# Editing a minibinder against an archaeal zinc-binding protein

Our target was a zinc-binding protein from a Candidatus Bathyarchaeota archaeon.

Target sequence: MSEERKVAVVACGGMDKALGSVARACAFKVVEKLKPESSVLVCIPPLVIGAKPHSEWVKKYSIITIDGCSERCATKIVAKNGGKIRGRVFIPQSAQKYGLKPKTSTDIGLEGEELAEKIAHETALLVDKILRK

Starting binder: SREREKRRLFLSYKNEMRDYMRYYVKKGIMSEDEVKRQFKEAFKHEFKNRFPDASDKELEKYLKGF

In silico complex, binder last:
Amino acid sequence: MSEERKVAVVACGGMDKALGSVARACAFKVVEKLKPESSVLVCIPPLVIGAKPHSEWVKKYSIITIDGCSERCATKIVAKNGGKIRGRVFIPQSAQKYGLKPKTSTDIGLEGEELAEKIAHETALLVDKILRK
Amino acid sequence: SREREKRRLFLSYKNEMRDYMRYYVKKGIMSEDEVKRQFKEAFKHEFKNRFPDASDKELEKYLKGF
């Protein structure tokens, strides 16, 4: 019963972009710290080849996508796999809003971690909103 | 170059695997071996799509690096 009430979080895997790394850090903060009982993490490369449990979760749960750039890779992949997207988090917009600049794609630095933390809290509220009956 | 693009794809998949592996293993969702297997299969799929003329030997070389 309660297991069916989860949200799948799907983050951009952008290794080449600092904001993509922020998206991934944000997703981990949500699924590991803020909403460990009401969210699960879906990984895009296994999802693309239909691997379990990613493919099953995308079809079973409402989905929040977190994208680090205008390509919106997480959003596109989830849509292509028939997922129900209930929330879209766009890291560049939040970076501009908070005036925080991550350092590099392999080390997002203190400002990048602060950005990920702020967006993770917003995303956790969205998880609660999606699950509200 | 083509060779630089192949290397970027490999490093991207390997680093993403490393970032995600701890979550799946810590949560008891998958073993380390299963995460690795899934990422290797995903890499093979994308590598063949992006570089259809690359040899099986070259692909195997990258797969050993996981």

Every structure and binding outcome here was a computational prediction, and none was measured.

## 1. Positions 20 and 23

We began with two binder edits, Y to W at position 20 and Y to R at position 23, and the mutant ranked far worse. Originally, Y20 lay against target R24, F28, L41 and C43, while Y23 hydrogen-bonded to the target's L41 backbone. The mutant could not be placed reliably, so we had no new contacts to inspect.

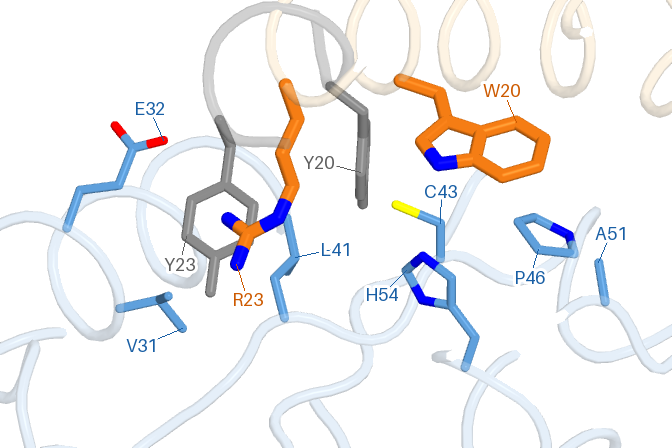
Y to W at position 20 and Y to R at position 23, old side chains gray and new orange, with target V31, L41 and C43 in blue. These views use one predicted model apiece and draw its polar contacts as dashes; the text counts only contacts that most of the models share.

## 2. Positions 29 and 38

Next, I to L at position 29 with Q to R at position 38 came out far behind in the prediction. In the binder's loop, leucine kept target W57 but lost P53. On the second helix, arginine lost glutamine's hydrogen bonds to target H54 and the K52 backbone. Either loss could have mattered.

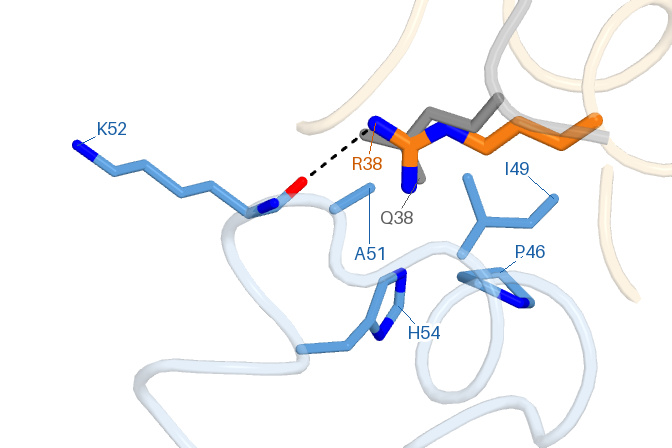
Q to R at position 38, with target A51, K52 and H54.

## 3. Positions 19 and 23

D to N at position 19 with Y to R at position 23 was predicted to be strongly deleterious. Binder D19 had formed a salt bridge with target R24, which neutral asparagine cannot do. No dependable pose emerged, but the arginine shared with the first mutant made position 23 a suspect.

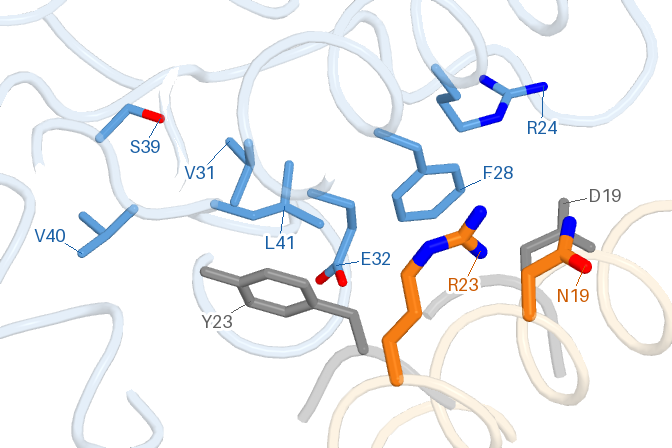
D to N at position 19 and Y to R at position 23, with target R24, F28 and L41.

## 4. Positions 12 and 16

S to Q at position 12 with E to A at position 16 was predicted to be neutral, so the starting design remained the incumbent. Glutamine touched target M15 as serine had, while alanine gave up target P45. The binder's D19 salt bridge also disappeared, suggesting it was dispensable.

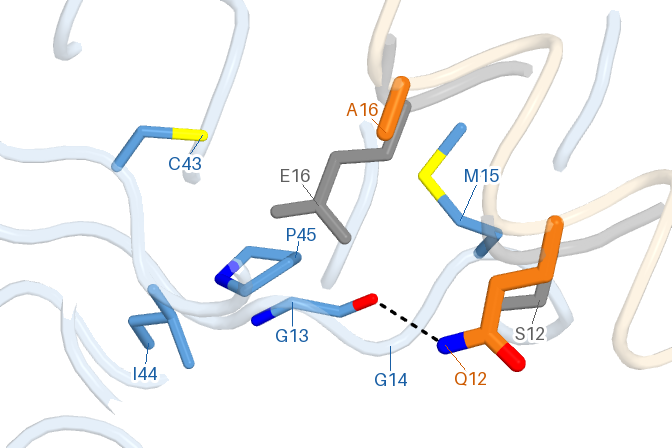
S to Q at position 12 and E to A at position 16, near target M15 and P45.

## 5. Positions 16 and 23

What about E to V at position 16 with Y to K at position 23? This was a much poorer predicted binder, with no trustworthy placement. Valine suits helices poorly, and lysine may have been a poor substitute for a ring resting on target V31 and L41.

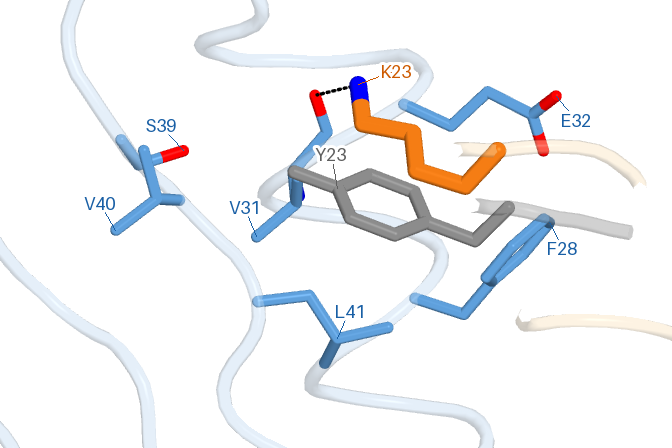
Y to K at position 23, beside target V31, E32 and L41.

## 6. Positions 24 and 38

Y to R at position 24 with Q to Y at position 38 ranked far worse. Both original residues hydrogen-bonded to target H54, and Y24 also bonded to the target backbone at L41 and C43. Perhaps that network broke, though the mutant's pose was too uncertain to tell.

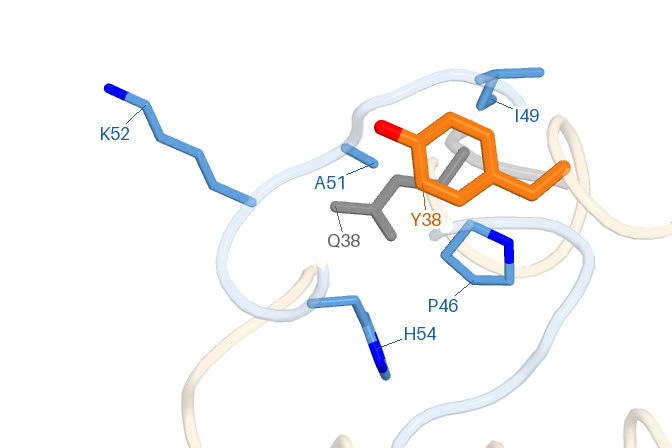
Q to Y at position 38, with target P46, K52 and H54.

## 7. Positions 20 and 23

Pairing Y to W at position 20 with Y to H at position 23 left the mutant far behind in the prediction. Tryptophan lost contact with target R24. Histidine hydrogen-bonded to target E32 instead of the L41 backbone, which may have been a poor trade.

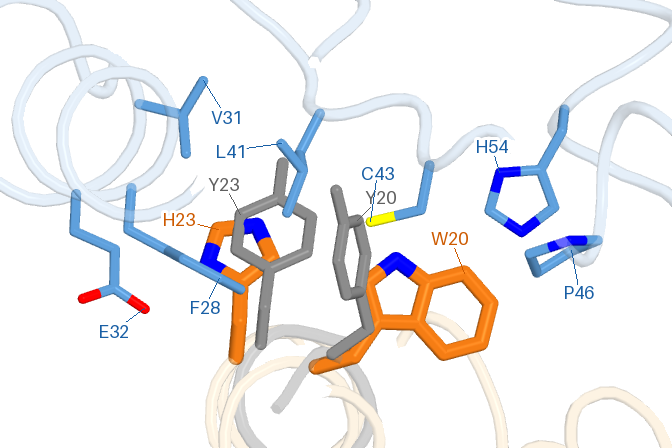
Y to W at position 20 and Y to H at position 23, among target F28, E32 and L41.

## 8. Positions 23 and 30

Y to M at position 23 with M to Y at position 30 gave a much poorer predicted binder. The new tyrosine reached target P53 and the K52 backbone. Methionine at 23 preserved the packing but lost the hydrogen bond to target L41, and binder Y24 and K27 lost backbone bonds too. Packing alone seemed insufficient.

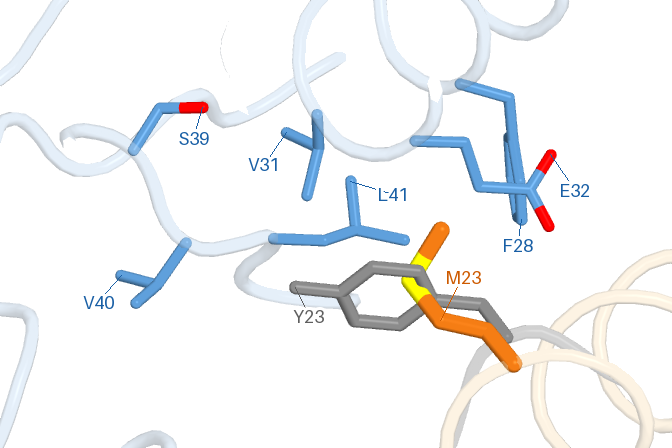
Y to M at position 23, against target F28, V31 and L41.

## 9. Positions 23 and 41

Then came Y to F at position 23 with E to I at position 41, predicted to be strongly deleterious. Isoleucine settled against target I49. Phenylalanine kept tyrosine's packing but lacked the hydroxyl that bonded to target L41. That pointed to the hydroxyl, although the edit was not isolated and binder K27 also lost its bond to target P36.

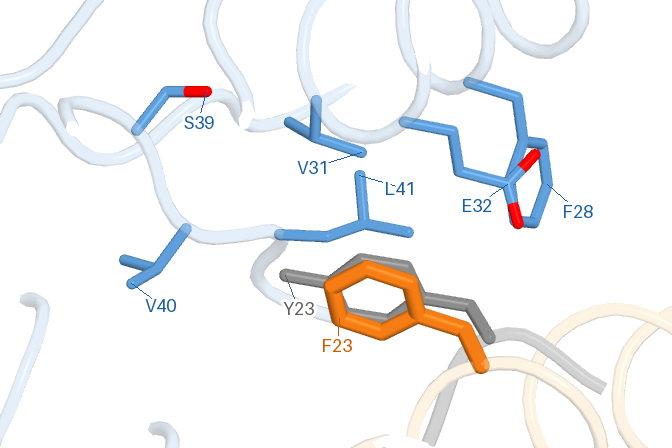
Y to F at position 23, with target V31, E32 and L41.

## 10. Positions 20 and 30

Y to M at position 20 with M to L at position 30 ranked about level with the incumbent and was not kept. Methionine at 20 still met target F28, L41 and C43, suggesting that hydrophobic contact mattered more there than a ring. Leucine rested on target P53, which the old methionine had only grazed.

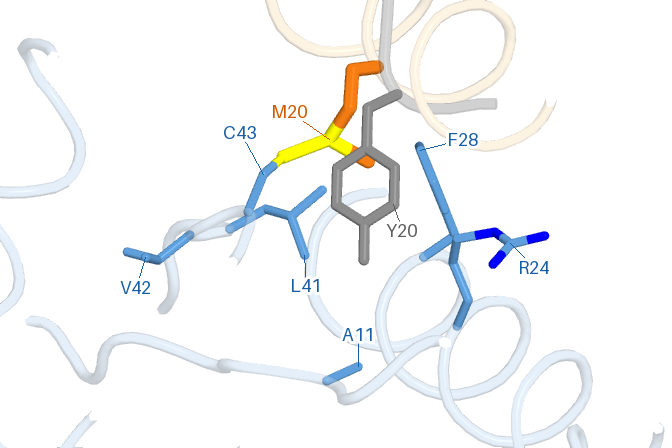
Y to M at position 20, among target F28, L41 and C43.

## 11. Positions 23 and 42

With Y to A at position 23 and A to P at position 42, the mutant ranked far worse. Without a credible pose, we could only reason from chemistry. Alanine removed both ring and hydroxyl, and proline probably disturbed the second helix where it met target P45 and I49.

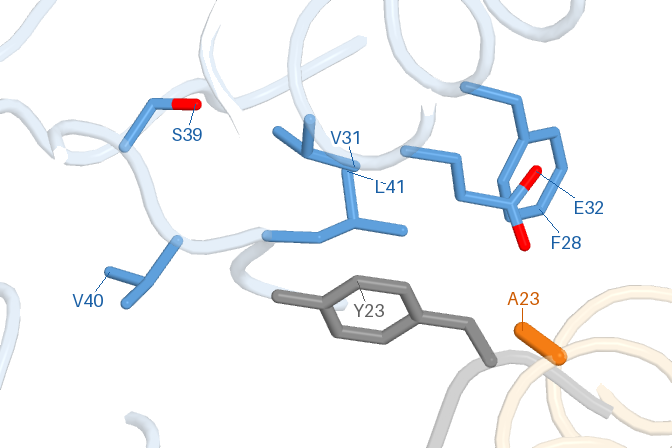
Y to A at position 23, overlaid on the incumbent's pose near target V31 and L41.

## 12. Positions 16 and 27

E to K at position 16 with K to Y at position 27 came out far behind in the prediction. Binder E16 had touched target P45, and K27 had hydrogen-bonded to the target's P36 backbone. The mutant's placement was unresolved, so contacts could not explain the drop.

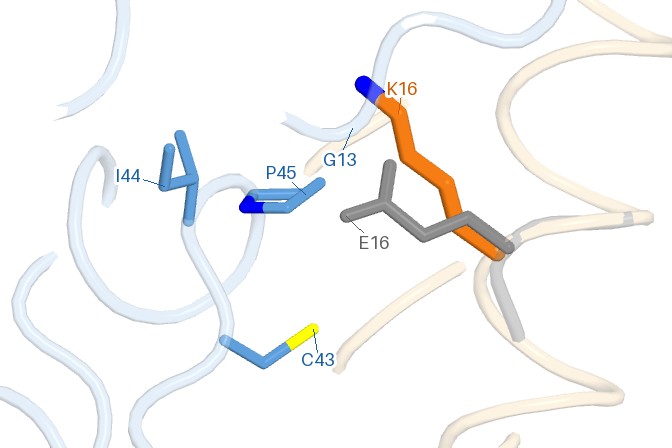
E to K at position 16, overlaid on the incumbent's pose near target G13 and P45.

## 13. Positions 15 and 30

N to R at position 15 with M to L at position 30 ranked better, and this mutant became the incumbent. Arginine gave up asparagine's contact with target M15 and only brushed T106, while leucine made a nonpolar contact with target P53. That leucine had also appeared in the neutral tenth mutant, so we could not credit it alone.

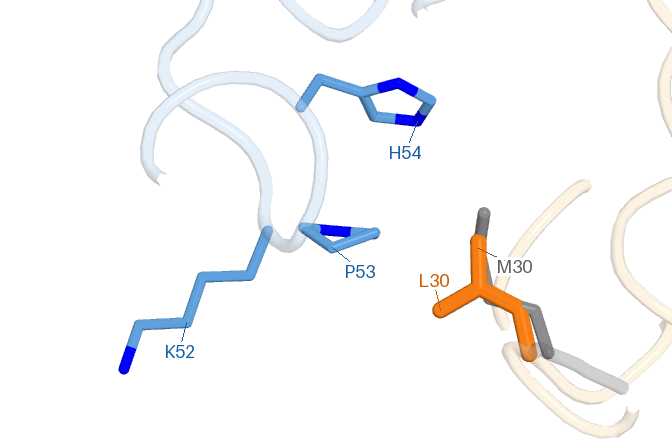
M to L at position 30, beside target K52, P53 and H54.

## 14. Positions 38 and 39

On that background, Q to G at position 38 with F to V at position 39 was predicted to be strongly deleterious. Glycine lost the hydrogen bonds to target K52 and H54, and valine kept target P45 but no longer reached C43 or P46. The binder shifted, plausibly because its second helix had lost support.

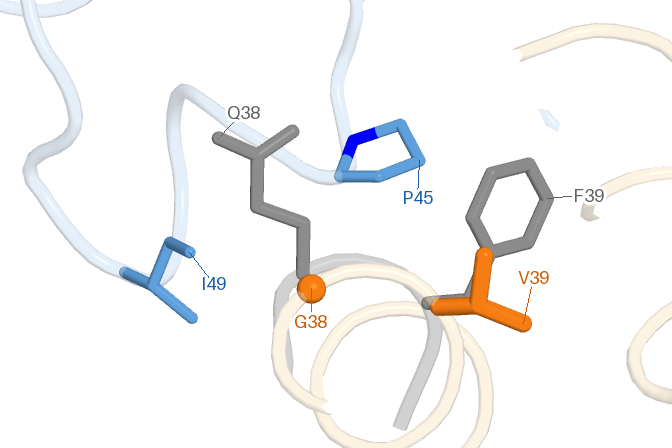
Q to G at position 38 and F to V at position 39, near target P45 and I49, with the incumbent overlaid on the new pose.

## 15. Positions 20 and 24

Y to E at position 20 with Y to F at position 24 made a much poorer predicted binder, with no reliable pose. Glutamate presumably brought an unwelcome charge toward target F28 and L41, where methionine had been tolerated. Phenylalanine lacked the hydroxyl needed for Y24's hydrogen bonds to the target backbone.

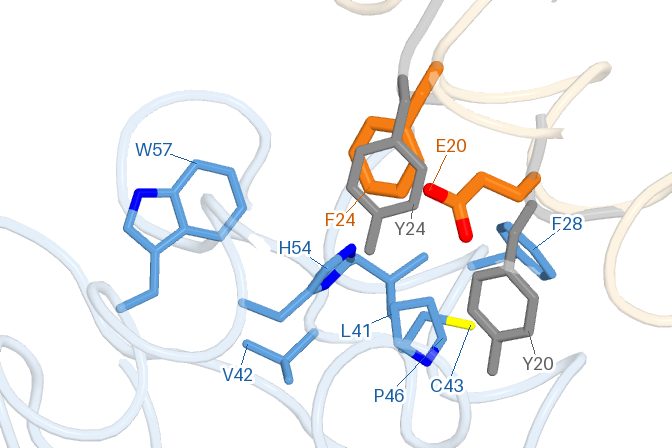
Y to E at position 20 and Y to F at position 24, overlaid on the incumbent's pose near target F28, L41 and C43.

## 16. Positions 13 and 16

Y to F at position 13 with E to M at position 16 was predicted to be beneficial, and both edits were kept. Phenylalanine stayed on target P45. Methionine reached target G13, M15 and C43 as well as P45, and binder R15 gained a hydrogen bond to the target's M15 backbone. Fuller coverage of this nonpolar patch was a likely reason, though the edits were never separated.

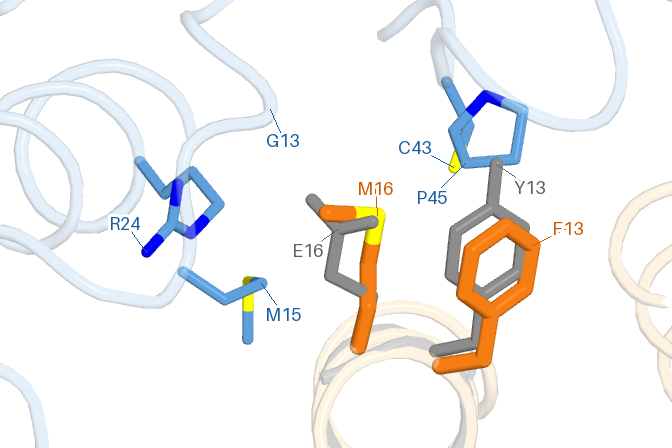
Y to F at position 13 and E to M at position 16, with target G13, M15, C43 and P45.

## What the predictions favored

That last mutant was the best overall and ranked far better than the start. It carried Y to F at position 13, N to R at position 15, E to M at position 16 and M to L at position 30.

Final binder: SREREKRRLFLSFKRMMRDYMRYYVKKGILSEDEVKRQFKEAFKHEFKNRFPDASDKELEKYLKGF

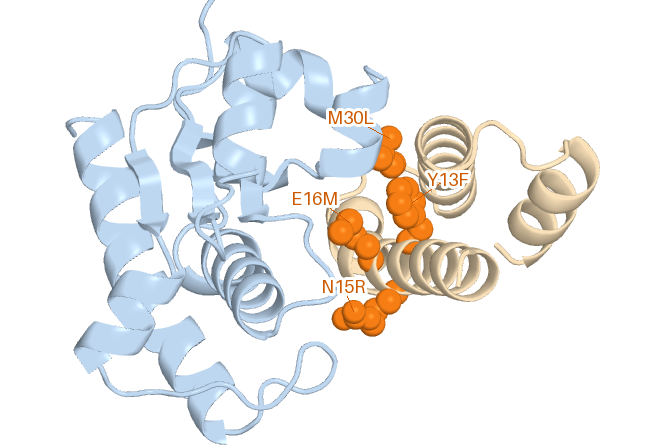
The final complex, target pale blue and binder pale orange, with side chains that differ from the start as orange spheres.

So what did this target want? Since edits always came in pairs, each preference was an inference. Above all, the predictions favored hydrogen bonds to the target backbone, from binder Y23 to L41, Y24 to L41 and C43, and Q38 to K52.

Around those bonds, they favored nonpolar packing: tyrosine or methionine at binder position 20 against target F28 and L41, binder F13, M16, F39 and A42 around target P45, and binder I29 and L30 on target P53. Arginine suited binder position 15, while the D19 salt bridge appeared optional.

The predictions argued against charge at binder position 20, shrinking 38 and 39, and proline in the second helix. Most consistently, they argued against replacing Y23, since every mutant without it ranked far worse.